Redesigning an antibody against a cyanobacterial CopG domain protein

The target was a ribbon-helix-helix CopG domain-containing protein from Cyanophyceae.

Target sequence: MAKNERQRVSIDLTGTDLREEITKIAEGEQRPLSAMMRLLLEEAVKTRKKVGDDFHIKKHLKSFLEKLIGGEQPSLIETVKVAEILDLDAEQLLKLRDSLTKQS

Starting antibody Fv, with heavy (HC) and light (LC) chains each numbered sequentially: VH: QVQLQQSGPEDVKPGASVKISCKASGYSISNYYYIQNWVKQSPGKGLEWLAHIDADDYTNYNPSLKSRATLTVDKSSSTVYLELRSLTSEDSSVYYCARLDIGLGRFNFGYWGQGTTVTVSS VL: DIVMTQTPSSLPVSLGDQASISCRSSQSLQLGYRNNYLEWYLQKPGQSPKLLIYKASNRDSGVPDRFSGSGSGTDFTLKISRVEAEDLGIYYCFQTAYDPFTFGAGTKLELK

Modelled complex:
């Protein structure tokens, strides 16, 4: 199958604010919504591959993710450190944090 | 020019409280990448990190403070405050404020205040 | 708490000597593949600490290239290739990988 072949998947976002939140990020970065979703998914997959190799990194990531899931805002230091640990863009991770926790 | 200007010396009695200040200039204290910190240095002893506060008012304290400290920020005056309560002679030290820069891979304390001497004497 | 062990505690030198200061942490300061959250500071009498090295090996702006930092994980070294009079003072290593942030006890660089 060629990489340029169209690949589509449906995702049920019922019970979440994800579509609205990702739309706000996409608008702020002047990106189409589908491009923003693809970017965030690619970053998450890359992150998951890296996390499986280091016990100490797991503790930092677990704390960060538990706060986001529970609606508690991780600190600016925690967020930037997680971005550096996972080789992510710190500014984009801070925007995601704000989108998921500040709700304003 | 980034500058951290601290309040003057304090001479206090055991059991009292002190509130020392650090005025930041040359940068925005509301910038997400700049974190305000306090560091203690006892005479003839090393350095001890005490606490920090970020632009979202998230605070973190060294457990060695035993909940005796409070960090606050007055954003309108760009001033960070450290309040220390229930002082003992072990709190007699020089207290530094320092800016942690967490942006662009730096993660370091590039700017320090001049220090504030606190003397606790009976 | 991460314990930071500096050796030696005192390092007598002559001007022009090489100097080497060791810092060991009780846990790895490397998070991810490349980032070591270890810094070096110099403090002269009556002055605030001054940043020399961050992320184990990066010189701060304006720091002379006779200073170099190396190491990773738990073992770090600061080297001064040709000690000058302005380099005398107390050197501290410092970790920001884990809360609370912790300093080493210091290494005094002094004339013989």
């Amino acid at each position: 199958m060629a990489k340029n072949e169209r690949q589509r998947v449906s995702i049920d976002l019922t019970g979440t604010d994800l579509r609205e939140e990702i739309t706000k990020i996409a608008e702020g970065e002047q990106r189409p919504l589908s491009a923003m979703m693809r970017l965030l998914l690619e970053e998450a997959v890359k992150t998951r591959k890296k996390v499986g190799d280091d016990f100490h990194i797991k503790k930092h990531l677990k704390s960060f993710l538990e706060k986001l899931i529970g609606g508690e805002q991780p600190s600016l230091i925690e967020t930037v450190k997680v971005a550096e640990i996972l080789d992510l863009d710190a500014e984009q991770l801070l925007k995601l944090r704000d989108s998921l926790t500040k709700q304003s | 020019q980034v500058q951290l200007q601290q309040s003057g010396p304090e001479d206090v009695k055991p059991g009292a409280s002190v509130k020392i200040s650090c005025k930041a200039s040359g940068y925005s204290i509301s910038n997400y990448y700049y974190i305000q910190n306090w560091v203690k240095q006892s005479p003839g002893k090393g350095l001890e990190w005490l606490a920090h506060i970020d632009a979202d008012d998230y605070t973190n304290y060294n457990p060695s403070l035993k909940s005796r400290a409070t960090l606050t920020v007055d954003k309108s005056s760009s001033t960070v405050y450290l309040e220390l309560r229930s002082l003992t002679s072990e709190d007699s030290s020089v207290y530094y404020c320092a800016r942690l820069d967490i942006g662009l891979g730096r993660f370091n304390f590039g700017y320090w205040g001049q220090g504030t001497t606190v003397t606790v004497s009976s | 708490d991460i314990v930071m062990t500096q050796t030696p505690s005192s390092l007598p030198v002559s001007l022009g000597d090489q100097a080497s200061i060791s810092c060991r942490s009780s846990q790895s300061l490397q998070l991810g593949y490349r980032n070591n959250y270890l810094e070096w500071y110099l403090q002269k009498p009556g002055q605030s600490p001054k940043l020399l090295i961050y992320k184990a090996s990066n010189r701060d702006s304006g720091v002379p290239d006779r200073f170099s930092g190396s190491g990773s994980g738990t073992d770090f070294t600061l080297k001064i290739s040709r000690v000058e009079a302005e380099d005398l003072g107390i050197y501290y290593c410092f970790q920001t990988a884990y809360d609370p942030f912790t300093f080493g006890a210091g290494t005094k660089l002094e004339l013989k």

Every structure and binding outcome described here was predicted by computation, not measured.

The first mutant changed HC D to L at position 54, HC A to K at 55 and LC Y to F at 37. It was a far poorer predicted binder than the starting design, our baseline. HC D54 had hydrogen-bonded to the backbone of target L76, and LC Y37 to target E84. Neither replacement side chain can make such a bond, which may explain why no reliable binding pose emerged.

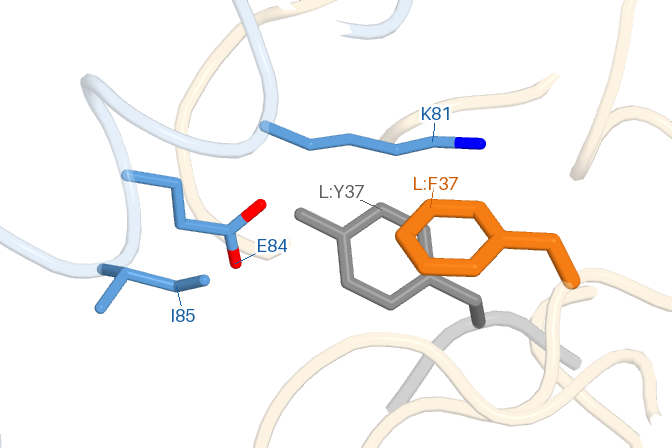
LC Y to F at position 37 near target K81, E84 and I85, with the old side chain gray, the new one orange and the target blue. The close-ups each come from a single predicted structure, whose polar contacts are dashed; the discussion ignores those that don't recur across predictions.

Next came HC Y to G at position 33, HC I to G at 102 and LC L to Y at 31. The modelled interaction got much weaker, again without a trustworthy pose. The two HC residues had together covered target L76, I77, V80 and L94, a greasy surface that glycine would leave bare. LC L31 had rested against target H60, K81 and I85, where a ring might fit less easily.

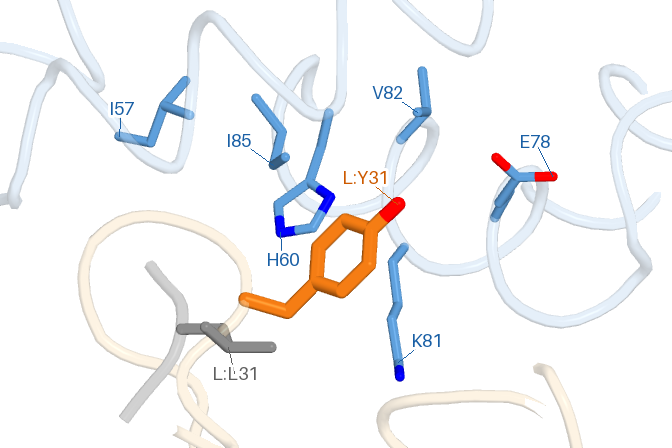
LC L to Y at position 31 among target H60, K81 and I85.

Changing HC Y to F at position 33, HC F to Y at 107 and LC Y to K at 37 gave a poorer predicted binder. Its placement was uncertain, but the old contacts suggested two problems. HC 107 brought a hydroxyl toward hydrophobic target I77, and LC 37 put a positive charge where a ring had lain against target K81.

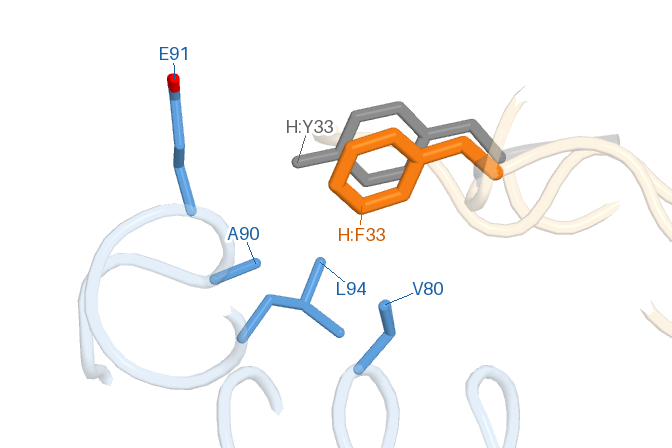
HC Y to F at position 33, laid onto the earlier design's pose, near target V80, E91 and L94.

With HC Y to K at position 32, HC I to V at 35 and LC Y to H at 98, the modelled interaction got stronger, and this mutant became the baseline. LC Y98 had simply leaned on target H60, whereas histidine hydrogen-bonded to it and packed against target H56. HC V35 kept the contact with target I77. HC K32 still touched target L76 but gave up tyrosine's contacts with L94, D98 and K102. The histidine was a plausible source of the gain, though it was not tested alone.

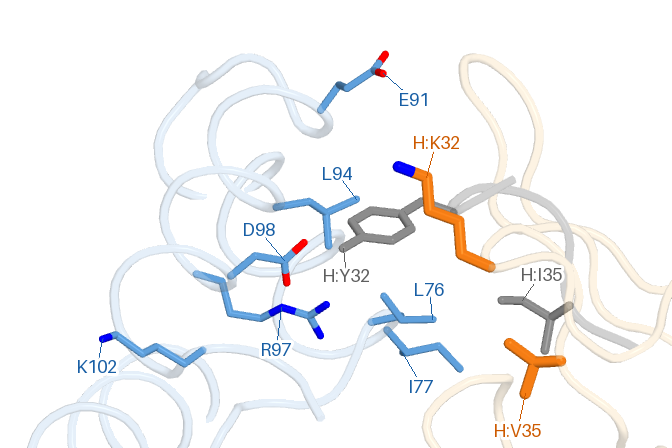
HC Y to K at position 32 and I to V at 35, with target L76, I77, L94 and D98.

The next mutant carried HC D to V at position 54, LC A to T at 97 and LC F to Q at 101. It was a much poorer predicted binder, with no dependable pose. HC D54 had sat against target L76, while LC F101 had only grazed target K81. LC A97 had bonded to target H60 and K81 through its backbone, which a branched side chain might have disturbed.

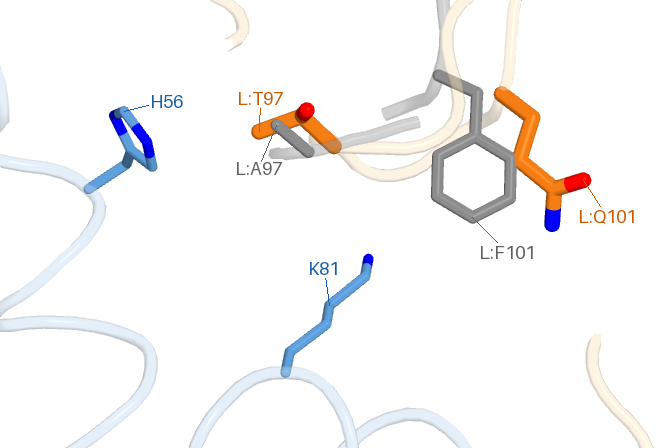
LC A to T at position 97 and F to Q at 101, near target H56 and K81.

HC Y to F at position 33, HC H to V at 52 and LC Q to T at 27 made a better predicted binder, which replaced the baseline. HC Y33 had by now only brushed target E91, but phenylalanine packed against both E91 and L94, as suits a nonpolar ring. HC V52 largely withdrew from target I77, and LC T27 stayed on target H56. HC K32 also formed a salt bridge with target D98, although close to the like charges of R97 and K102. The same phenylalanine had appeared in a poorer mutant earlier, so its companions evidently mattered.

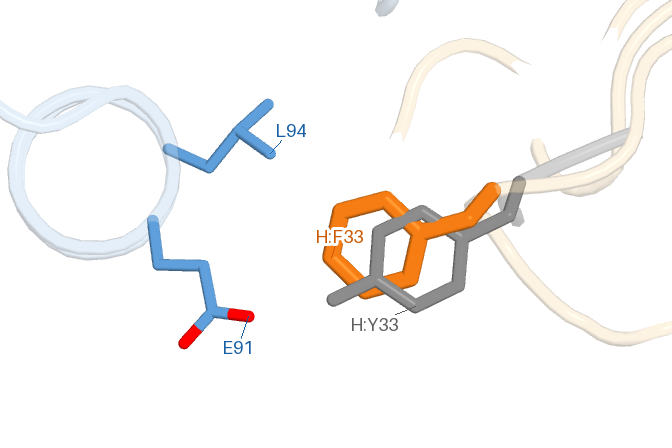
HC Y to F at position 33 beside target E91 and L94.

The modelled interaction got weaker with HC F back to Y at position 33, HC V to A at 35 and LC L to A at 31. The tyrosine gained a hydrogen bond to target E91, and HC A35 contacted target I77. However, LC 31 traded its packing on target K81 for I85, and HC K32 switched its salt bridge from target D98 to E91. Shrinking two hydrophobic side chains may have cost more than the new bond returned.

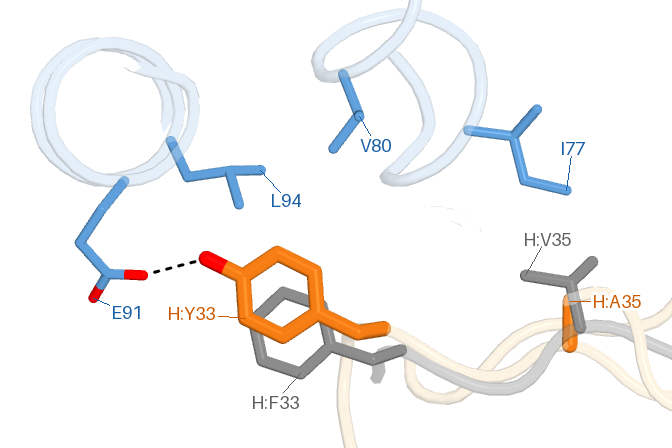
HC F to Y at position 33 and V to A at 35, with target I77, V80, E91 and L94.

Then came HC L to G at position 104, LC S to N at 28 and LC Q to L at 30. The modelled interaction got stronger, and the baseline took on all three. Their own contacts did not explain this: HC 104 had no stable partner before or after, LC 28 lost a faint touch on target D53, and LC 30 still only skimmed target I57. Nearby, LC R34 gained a salt bridge with target D87, so the benefit may have come through loop shape.

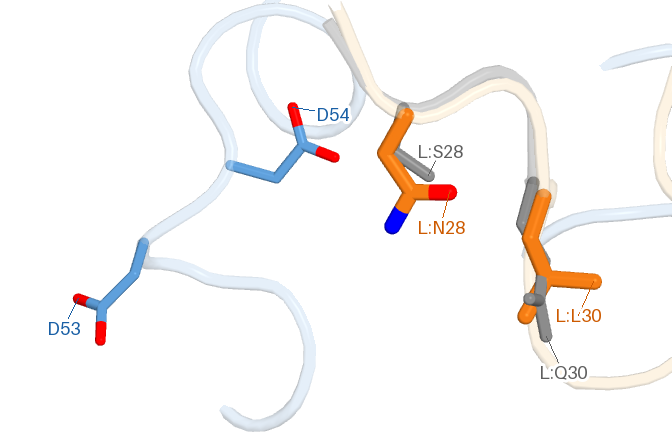
LC S to N at position 28 and Q to L at 30, near target D53 and D54.

A mutant with HC F to T at position 33, HC L to Y at 100 and HC F to Y at 107 was a far poorer predicted binder. HC 33 lost target E91 and L94, and HC 100 lost target I77. HC 107, which had spanned target I77, V80 and K81, kept only V80. More polar side chains seemed ill suited to this largely hydrophobic patch.

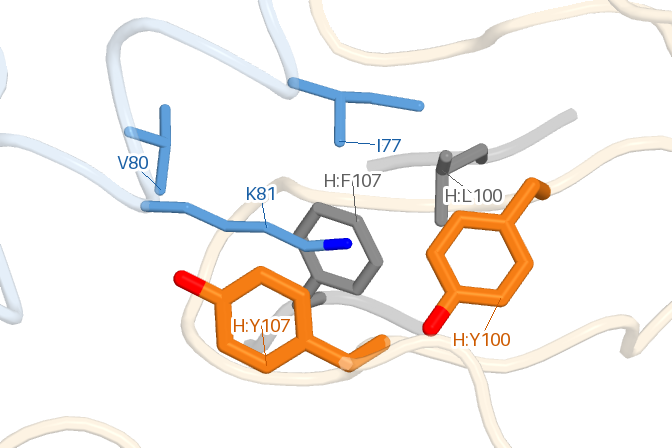
HC F to Y at position 107 and L to Y at 100, with target I77, V80 and K81.

HC L to N at position 100, LC T to R at 27 and LC L to Y at 30 weakened the modelled interaction. Asparagine, like tyrosine before it, failed to hold leucine's contact with target I77. LC R27 remained against target H56, and LC Y30 glanced off target D54 instead of I57. Elsewhere, LC N35 moved its hydrogen bond from the side chain of target E84 to the backbone.

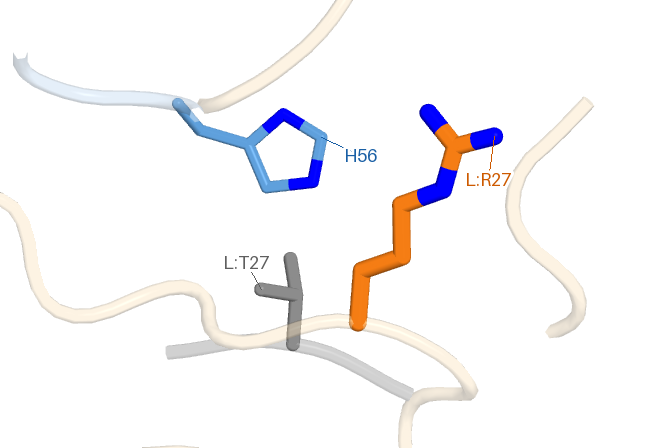
LC T to R at position 27 beside target H56.

Combining HC V to Y at position 52, LC R to H at 34 and LC A to D at 97 produced a poorer predicted binder. HC Y52 reached target I77, but HC L100 lost it. LC D97 hydrogen-bonded to target H56, and its backbone bond moved from target H60 to K81. LC H34 gave up arginine's salt bridge with target D87, probably because histidine is shorter and mostly uncharged.

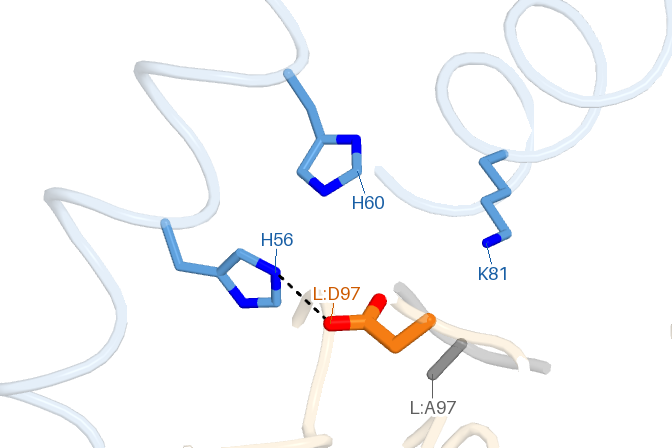
LC A to D at position 97 with target H56, H60 and K81.

After HC N to E at position 60, LC T back to Q at 27 and LC A to G at 56, the modelled interaction was weaker. Glutamine added a hydrogen bond to target H56, and the other two positions had no lasting target contact either way. The cost may have been indirect, since HC F107 lost target V80, LC L31 shifted from target K81 to H60, and LC N35 lost its bond to target E84.

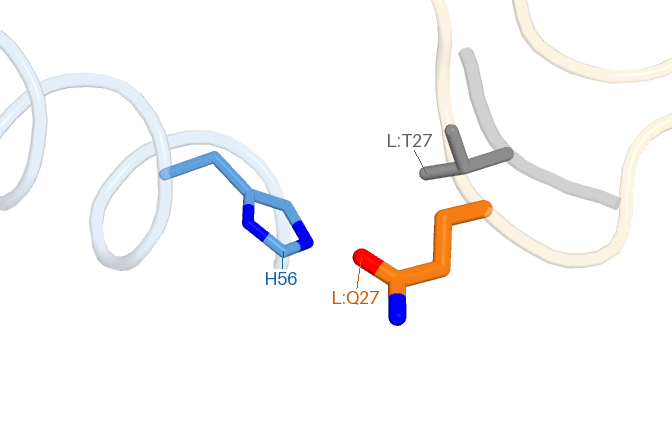
LC T to Q at position 27 beside target H56.

HC D to Y at position 56, LC T to S at 27 and LC H to Q at 98 gave a much poorer predicted binder. HC Y56 packed against target L76 and R97 and hydrogen-bonded to D98, but could not keep aspartate's salt bridge with R97. Both LC positions let go of target H56, and LC 98 also lost its bond to target H60. Two separate parts of the interface thus lost their hold together.

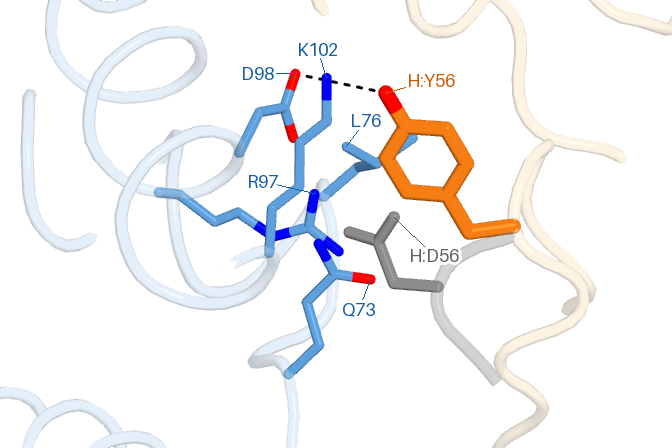
HC D to Y at position 56 among target L76, R97 and D98.

The modelled interaction also got far weaker with HC D to E at position 56, LC G to Y at 32 and LC N to Q at 35. Glutamate kept the salt bridge with target R97, but its longer reach brought it near negatively charged target D98. LC Y32 packed on target I85, while LC Q35 lost asparagine's hydrogen bond to target E84 and hardly touched it. Length, as well as chemistry, appeared to matter at HC 56 and LC 35.

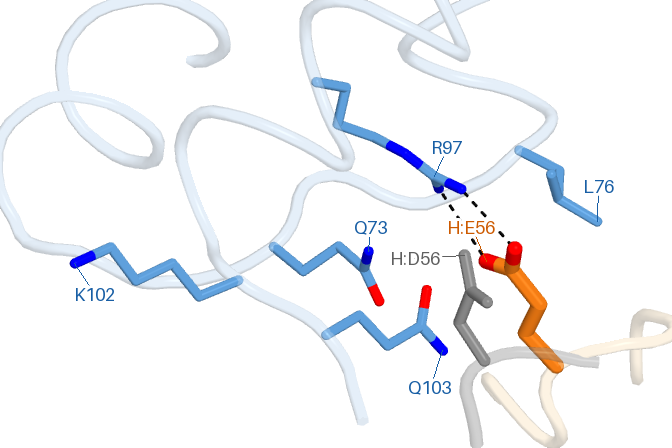
HC D to E at position 56 near target L76, R97 and K102.

HC V to R at position 52, HC D to G at 54 and LC Y to F at 37 yielded a poorer predicted binder. HC R52 packed on target I77, and once more HC L100 lost that contact. HC G54 left target L76; HC D56 took over the backbone hydrogen bond but lost its salt bridge with target R97. LC F37 still lay against target K81 and E84, without the hydroxyl that had bonded to E84.

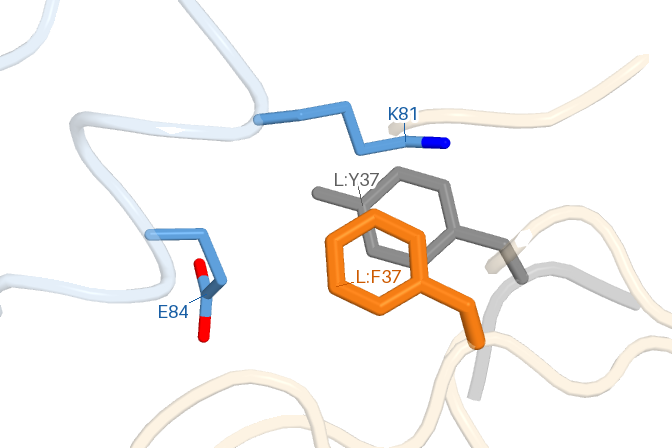
LC Y to F at position 37 with target K81 and E84.

The best design was therefore the eighth mutant, carrying HC K32, F33, V35, V52 and G104 with LC T27, N28, L30 and H98. It was a far better predicted binder than the start, although confidence in its interface was only moderate.

Final sequence: VH: QVQLQQSGPEDVKPGASVKISCKASGYSISNKFYVQNWVKQSPGKGLEWLAVIDADDYTNYNPSLKSRATLTVDKSSSTVYLELRSLTSEDSSVYYCARLDIGGGRFNFGYWGQGTTVTVSS VL: DIVMTQTPSSLPVSLGDQASISCRSSTNLLLGYRNNYLEWYLQKPGQSPKLLIYKASNRDSGVPDRFSGSGSGTDFTLKISRVEAEDLGIYYCFQTAHDPFTFGAGTKLELK

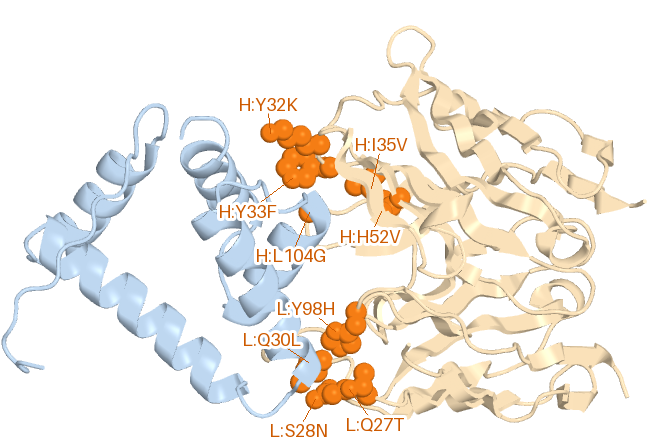
The final complex, with the target pale blue, the antibody pale orange and side chains that differ from the start as orange spheres.

Because mutations always came in groups, lessons about single positions remained inferences. The predictions favored nonpolar cover for target L76, I77, V80 and L94, supplied by HC F33, L100, I102 and F107. Around it they favored short acids, with HC D54 at the backbone of target L76 and HC D56 opposite target R97. On the light chain, they favored LC N35 and Y37 as hydrogen-bond donors to target E84, positive LC R34 for target D87, hydrophobic LC L31 on target K81 and I85, and LC T27 and H98 at the target's H56 and H60 pair. Alanine at LC 97 left its backbone able to bond to the target.

The predictions disfavored mutants that stripped or added polarity to the hydrophobic cover, put bulk at HC 52, lengthened HC 56 or LC 35, or removed the polar partners of target L76, E84, D87 and R97. A new hydrogen bond did not make up for existing contacts lost elsewhere.